Q: The target is a phage tail assembly chaperone (TAC) from Eubacteriales: MSSIDFNLREKKYLTITLNNEKKTTIMVLSPSKKVMNKLVRIKDLIGNESKDISEDEQINLLYETCSIVMSRNKGGITIEKELLEEIFDIDDVQFFLNKYMEFVGSRIKGKN
The starting binder is a nanobody: EVQLVESGGGLVQAGGSLRLSCVASGIFFFFLSSAWYRQPPGNERDWVATISFKSGKSADSVKGRFTVSRDNAKNTLYLQMNSLEPEDTATYYCWDKFQEIWGQGTLVTVSS

This is the structural model for those sequences.
């Protein structure tokens, strides 16, 4: 018999260190299909004049998305939205999401 | 790395209109807080218009004539320029606050 254990597959990750007191370090994984779908949906909602979403709701969705993305990590550590609301300003959220998408894009387009 | 590329410049008669585009490279980029600047020949770079979330502002010299907008589904920032005057002749640059990056510029020449 042969078997495949998906837990043994090598995966690439983005290592980040948060600016909280503990300096929490996590290895963020590539997005699952569910996470990617959420990223696409949030991108469509933000800054679109045809959507009935307030500025405060847009900011909240950005922090929520950041929490969901970071919580997909090798250690299985949940990064709560509330923590990010305490330690990140909006520039930090945008910076992380852009860096994360560069990471995702480099898997597709980068060198071996 | 994100890059900004402006287009849509050219020669136009006074009283005419142009629409400039600024396209961002990258899979997941948001124009959240971004601006247009212009540099008239032999002069310094001046602020023209800014967009932040769902609101925009313009410089007094262009108020009512120029409108900034964006479409994040297309990774594009726009500047609609109406009632153009020879004094609007300049190289126009887009700028993004969070990435702290500039485009290469697109030349607009307004003839009388």
């Amino acid at each position: 018999m042969s078997s495949i254990d998906f837990n043994l597959r090598e995966k690439k990750y983005l290592t980040i260190t948060l600016n909280n007191e503990k300096k929490t370090t996590i290895m963020v994984l590539s997005p699952s299909k569910k996470v990617m779908n959420k990223l696409v949906r949030i991108k469509d909602l933000i800054g679109n004049e045809s959507k009935d979403i307030s500025e405060d709701e847009q900011i909240n969705l950005l922090y929520e998305t950041c929490s969901i993305v970071m919580s997909r990590n090798k250690g299985g550590i949940t990064i709560e939205k509330e923590l990010l609301e305490e330690i990140f300003d909006i520039d930090d959220v945008q910076f992380f999401l852009n860096k994360y998408m560069e990471f995702v894009g480099s898997r597709i387009k980068g060198k071996n | 790395e994100v890059q900004l590329v402006e287009s849509g410049g050219g020669l136009v008669q006074a009283g005419g209109s142009l629409r400039l585009s600024c396209v961002a490279s990258g899979i997941f980029f948001f124009f959240l807080s971004s601006a247009w600047y212009r540099q008239p020949p032999g002069n310094e770079r001046d602020w023209v218009a800014t967009i932040s979330f769902k609101s925009g502002k313009s410089a007094d010299s262009v108020k009512g004539r120029f409108t900034v907008s964006r479409d994040n589904a297309k990774n594009t920032l726009y500047l609609q320029m109406n009632s153009l005057e020879p004094e609007d002749t300049a190289t126009y640059y887009c700028w993004d606050k969070f990435q702290e990056i500039w485009g290469q510029g697109t030349l607009v020449t307004v003839s009388s």
How does it sit on the target?

A: It has no reliably predicted position. All structures and outcomes here come from computation, not measurement. Residues are numbered sequentially along each chain, not by an antibody scheme, and mutations are always in the binder.

Q: Do Ile27Met and Phe28Ser in CDR1, with Phe53Gln in CDR2, favour or disfavour binding?

A: They are predicted to disfavour it. Neither this candidate nor the start docks convincingly, so contacts cannot explain why. The start remains the best design so far.

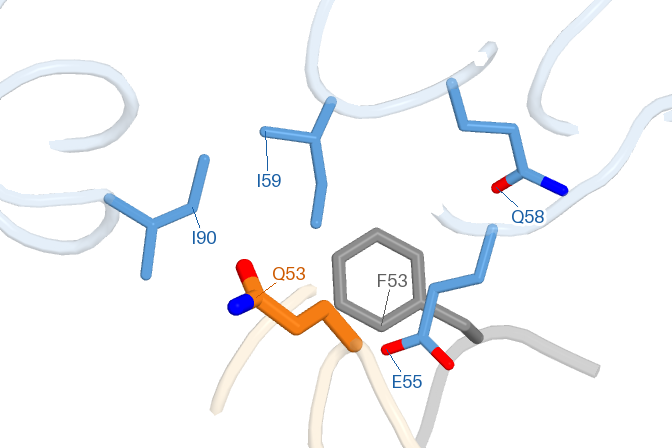
Phe53Gln with target Glu55, Gln58, Ile59 and Ile90; close-ups show old side chains gray, new ones orange and target residues blue. Only one of the repeated predictions is pictured each time, with dashes for its possible hydrogen bonds; the text goes by what most predictions agree on, which may be fewer bonds.

Q: What is the expected effect of Phe98Ala and Gln99Leu in CDR3?

A: They are expected to enhance binding greatly. A definite pose appears, with Ala98 against target Asp91, Gln94 and Phe95, and Leu99 also on that Phe95. A small side chain may let the loop approach while leucine supplies a nonpolar partner for the ring. Both are kept in the best design so far.

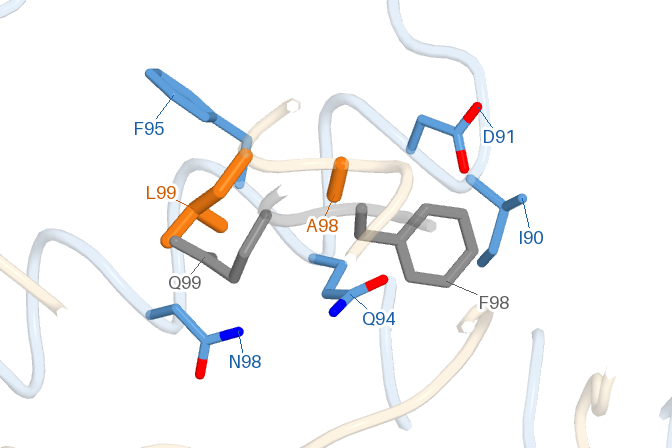
Phe98Ala and Gln99Leu with target Asp91, Gln94, Phe95 and Asn98.

Q: What do Phe28Leu and Leu99Pro do to the strength of the complex?

A: They weaken it in the prediction and are dropped. Leu28 retains phenylalanine's contact with target Met101 but not Val104. Pro99 still meets target Phe95, and Ala98 gains backbone hydrogen bonds, but binder Phe30 leaves target Gln94 and Met101. The lost packing may outweigh the new bonds.

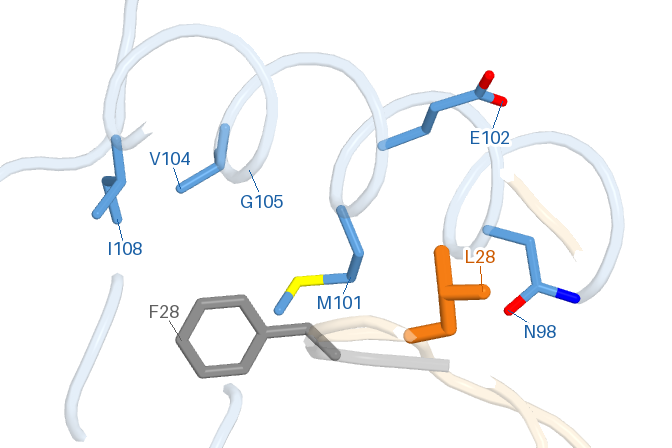
Phe28Leu with target Asn98, Met101 and Val104.

Q: Would Asp96Gln and Ala98His make a stronger or weaker binder?

A: Much weaker, as modelled, so neither stays. Gln96 loses aspartate's hydrogen bond to target Gln94. His98 bonds there instead, but gives up alanine's packing on target Asp91 and Phe95. Binder Phe30 also leaves target Ile46 and Leu62, suggesting that the extra bulk unseats the loops.

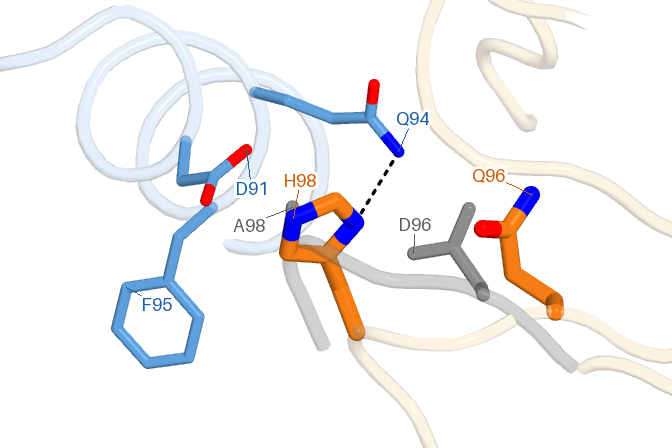
Asp96Gln and Ala98His with target Asp91, Gln94 and Phe95.

Q: Do Phe29Leu, Leu32Gln and Leu99Met raise, lower or preserve binding?

A: They lower predicted binding sharply and are discarded. Phe29 originally lies on target Asn98 and bonds through its backbone to Lys43, while Leu32 rests on target Gln94 and Leu99 on Phe95. The candidate has no dependable pose, leaving the cause unclear.

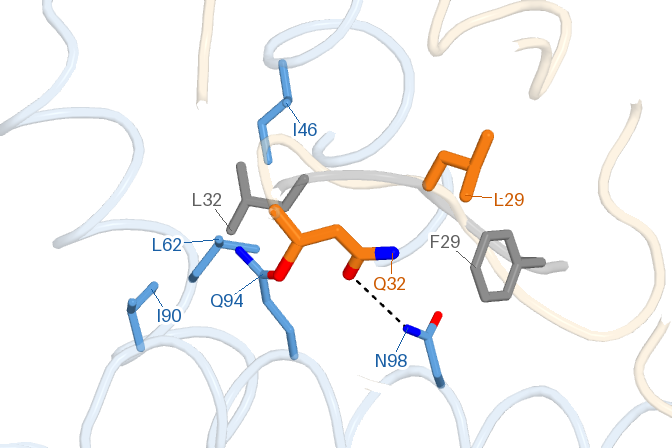
Phe29Leu and Leu32Gln with target Ile46, Leu62, Gln94 and Asn98.

Q: Is binding favoured or disfavoured by Lys97Leu and Leu99Ser?

A: Disfavoured, by prediction. Leu97 still touches target Asp91 but cannot form lysine's salt bridge, and Ser99 has no lasting contact where leucine covers target Phe95. Either loss could matter, and the original residues stay.

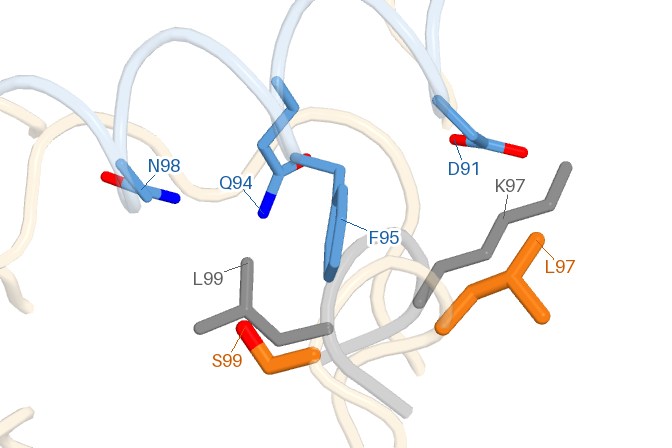
Lys97Leu and Leu99Ser with target Asp91, Gln94 and Phe95.

Q: What effect is expected from Phe29Tyr, Leu32Gln and Phe53Glu?

A: They are expected to diminish binding greatly and are rejected. The pose becomes uncertain. Binder Phe53 normally lies against target Glu55, Gln58, Ile59, Leu62 and Ile90, a largely greasy patch with an acidic edge that probably suits glutamate poorly. The CDR1 mutations may contribute too.

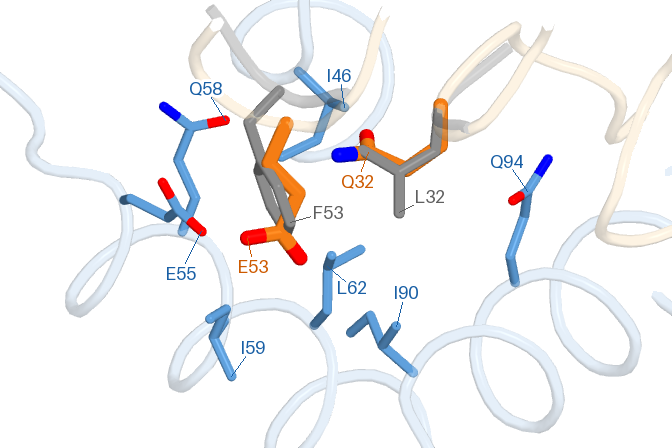
Phe53Glu and Leu32Gln laid onto the earlier pose, with target Glu55, Ile59, Leu62 and Ile90.

Q: How do Ile27Ala, Phe31Tyr and Ala98Thr affect the complex's strength?

A: They weaken the modelled complex and are set aside. Positions 27 and 31 go from grazing the target to having no steady contact. Thr98 adds a hydrogen bond to target Gln94, but both it and binder Lys97 lose packing on Asp91. The branched side chain may hold CDR3 slightly away.

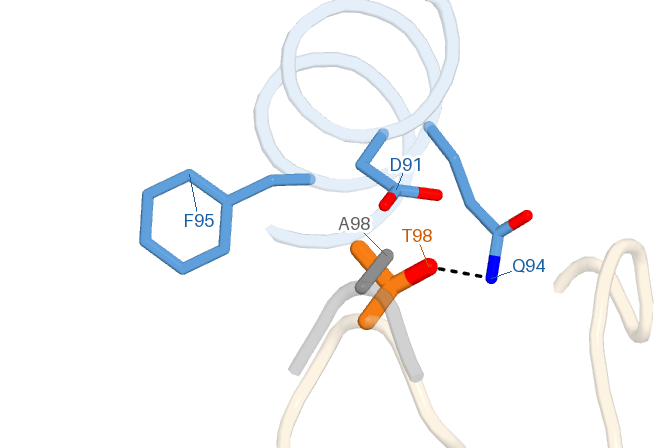
Ala98Thr with target Asp91, Gln94 and Phe95.

Q: Is the binder stronger or weaker with Phe29Gln and Phe30Ser?

A: Far weaker in the prediction, so both rings stay. Phe30 spreads across target Ile46, Leu62, Gln94, Leu97, Asn98 and Met101, whereas serine only brushes Gln94 and Asn98. Gln29 also makes only fleeting contacts, and backbone bonds to target Lys43 and Asn98 disappear. This probably leaves the hydrophobic surface poorly covered.

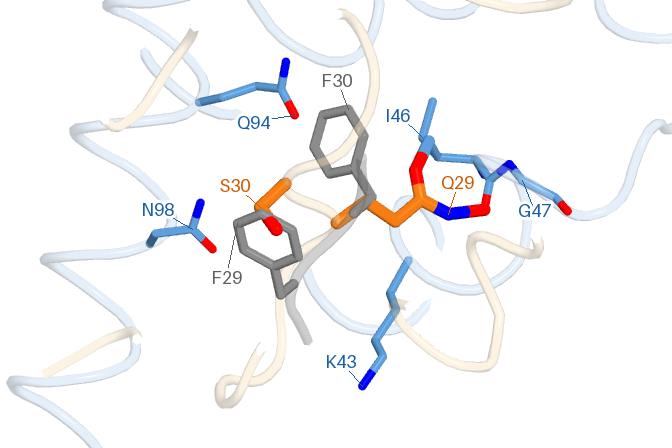
Phe29Gln and Phe30Ser with target Lys43, Ile46, Gln94 and Asn98, the old binder laid onto the new pose.

Q: Is binding raised, lowered or preserved by Phe30Leu and Ser33His?

A: Predicted binding is raised. Leu30 covers less than phenylalanine, but stays on target Ile46 and adds a backbone bond to Gln94 beside the one to Asn98. His33 hydrogen-bonds to target Asp91, which serine hardly reaches. Binder Ile27 and Phe28 gain target Met101 and Leu39, respectively. CDR1 seems better seated, and both mutations join the best design so far.

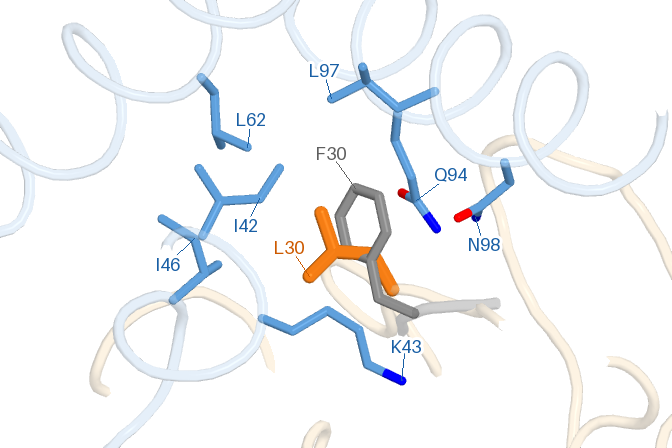
Phe30Leu with target Ile46, Leu62, Gln94 and Asn98.

Q: Do Leu32Asn and Asp96Tyr favour or disfavour binding?

A: They strongly disfavour it, as computed, and are dropped. Asn32 hydrogen-bonds to target Gln94 but abandons leucine's packing on Leu62 and Ile90. Tyr96 bonds to target Asn98 instead of Gln94, and Leu30 loses its backbone bond to Gln94. The new polar contacts apparently fail to compensate.

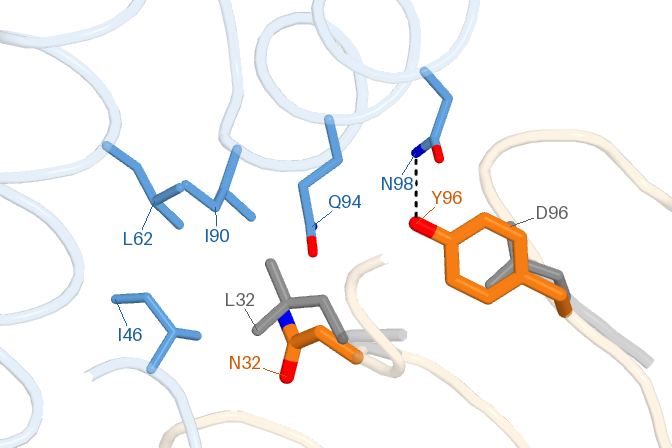
Leu32Asn and Asp96Tyr with target Leu62, Ile90, Gln94 and Asn98.

Q: What is the expected effect of Leu30Ile and Leu32Arg?

A: They are expected to diminish binding substantially, so neither is kept. Ile30 reproduces leucine's contacts. Arg32 gains a salt bridge to target Asp91 and a bond to Gln94, but leaves Leu62, and binder His33 loses its bond to Asp91. Arginine may be displacing a useful partner.

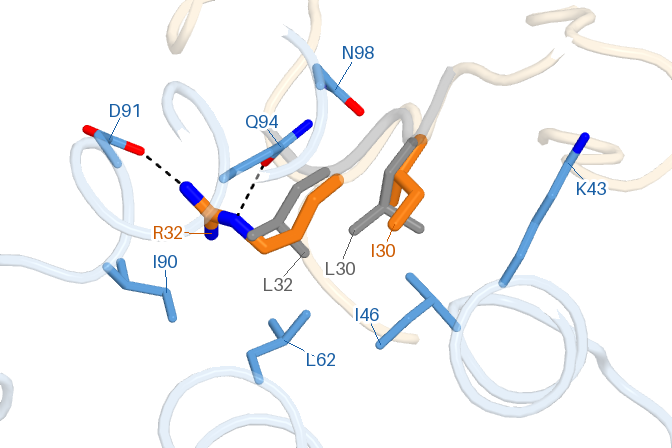
Leu30Ile and Leu32Arg with target Ile46, Leu62, Asp91 and Gln94.

Q: What do Ile27Leu, Leu30Tyr and Phe53Asn do to the complex?

A: They weaken it considerably in the prediction and are discarded. Leu27 keeps target Met101. Tyr30 adds packing on target Leu62 and Gln94 but loses the backbone bond to Asn98. Asn53 retains only target Ile59 from phenylalanine's broad patch, plausibly the main cost, though it is not tested alone.

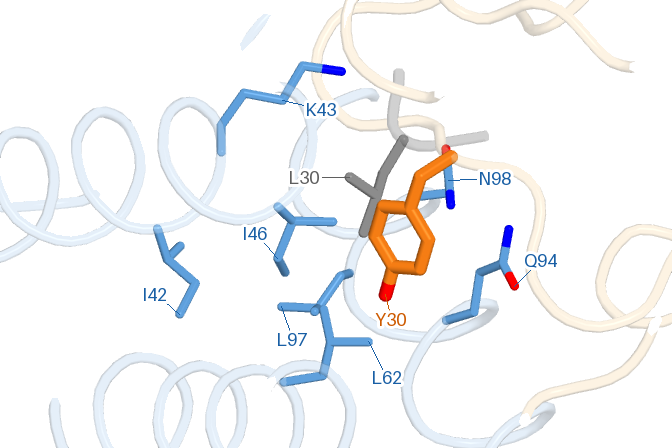
Leu30Tyr with target Ile46, Leu62, Gln94 and Asn98.

Q: Would Phe28Gln and Leu99His give a stronger or weaker binder?

A: A much weaker one, as modelled, and both are rejected. His99 preserves leucine's contacts with target Phe95 and Asn98. Phe28 rests on target Leu39, Lys43 and Met101, whereas glutamine merely skims Lys43 and Asn98, suggesting that this spot prefers a broad ring.

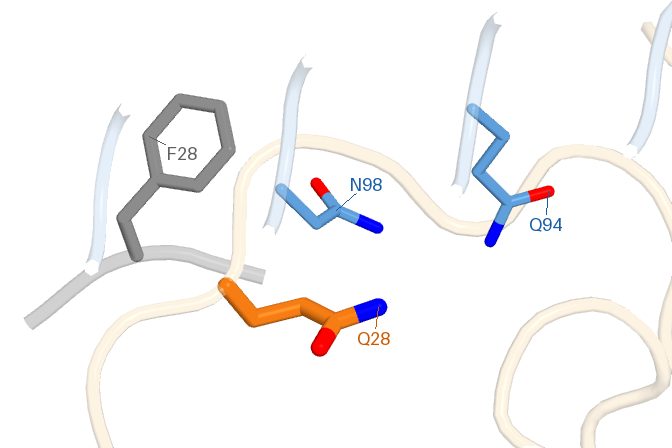
Phe28Gln with target Gln94 and Asn98, the old binder laid onto the new pose.

Q: Do Leu32Pro and Phe53Tyr raise, lower or preserve binding?

A: They lower predicted binding steeply and are set aside. Both original residues contact target Leu62 and Ile90, and the candidate has no trustworthy pose. Proline may distort CDR1, or tyrosine's hydroxyl may fit poorly, but the contacts cannot say.

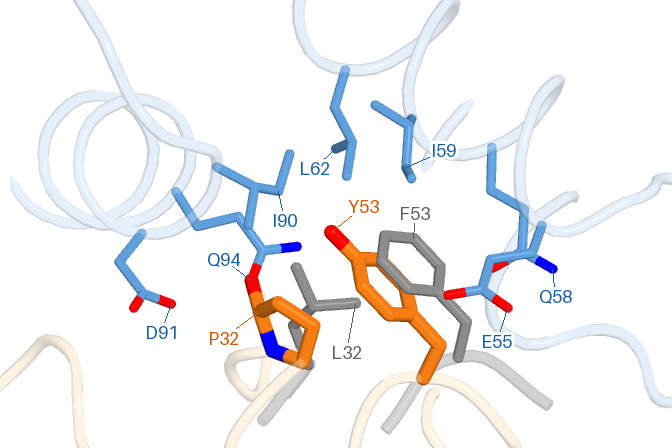
Leu32Pro and Phe53Tyr with target Ile59, Leu62, Ile90 and Gln94.

Q: Is binding favoured or disfavoured by Phe29Met, Asp96Glu and Ala98Pro?

A: Heavily disfavoured, by prediction, so none stays. Glu96 keeps the bond to target Gln94, and Pro98 still meets Asp91 and Gln94. Met29 loses phenylalanine's firm contact with target Asn98, and binder Phe28 leaves Leu39. CDR1 may be loosening, though these changes only partly explain so large a drop.

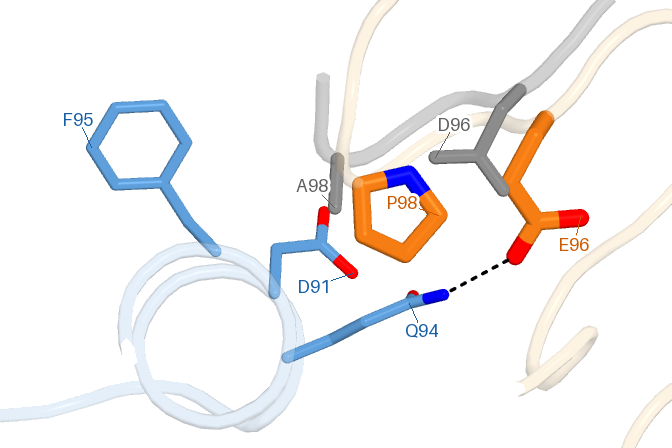
Asp96Glu and Ala98Pro with target Asp91, Gln94 and Phe95.

Q: What effect is expected from Phe28Tyr, Leu30Tyr and Leu32Ser?

A: They are expected to enhance binding, and all are kept. The pose shifts. Tyr28 leaves target Leu39 but gains backbone bonds to Lys43 and Asn98, while binder Phe29 settles on Leu39 and Ile42. Tyr30 gives up leucine's contacts and scarcely touches the target. Ser32 leaves target Leu62, keeps Ile90 and hydrogen-bonds to Asp91 and Gln94. Its small size may let the loop reseat where larger polar residues do not, but no mutation can be credited alone.

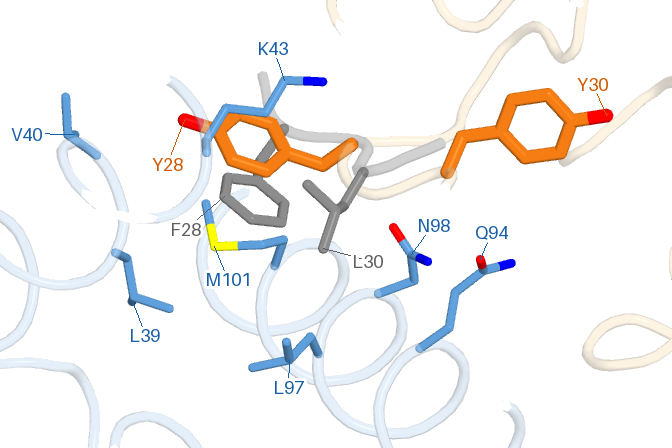
Phe28Tyr and Leu30Tyr with target Leu39, Lys43, Gln94, Asn98 and Met101.

Q: Which design is best overall?

A: That last candidate, with a confidently modelled interface and far better predicted binding than the start. It carries Phe28Tyr, Phe30Tyr, Leu32Ser, Ser33His, Phe98Ala and Gln99Leu.
Its sequence is: EVQLVESGGGLVQAGGSLRLSCVASGIYFYFSHSAWYRQPPGNERDWVATISFKSGKSADSVKGRFTVSRDNAKNTLYLQMNSLEPEDTATYYCWDKALEIWGQGTLVTVSS

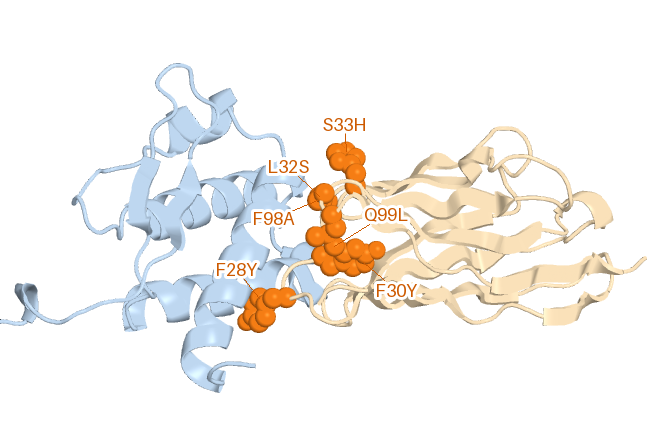
The final complex, target pale blue and binder pale orange, with side chains that differ from the start as orange spheres.

Q: What does this target want from a binder?

A: The predictions favour aromatic rings over its hydrophobic helical surface. Binder Phe29 covers target Leu39, Ile42, Leu97 and Met101; Phe31 covers Ile46, Leu62, Ile90, Val93 and Leu97; Phe53 covers Ile59, Leu62 and Ile90; and Tyr28 lies on Lys43 and Met101.

They also favour polar partners alongside. Target Asp91 takes hydrogen bonds from binder Ser32 and His33 and a salt bridge from Lys97, while target Lys43, Gln94 and Asn98 bond to the CDR1 backbone. Binder position 98 does best as a small alanine. Leu99 accompanies it, though neither Leu99 nor Tyr30 is a main contact in the final pose.

The predictions argue against removing the rings at binder positions 28, 29 and 53, enlarging 98, placing larger polar residues or proline at 32, and trading packing for an isolated hydrogen bond. Because every candidate combines mutations, each preference remains an inference.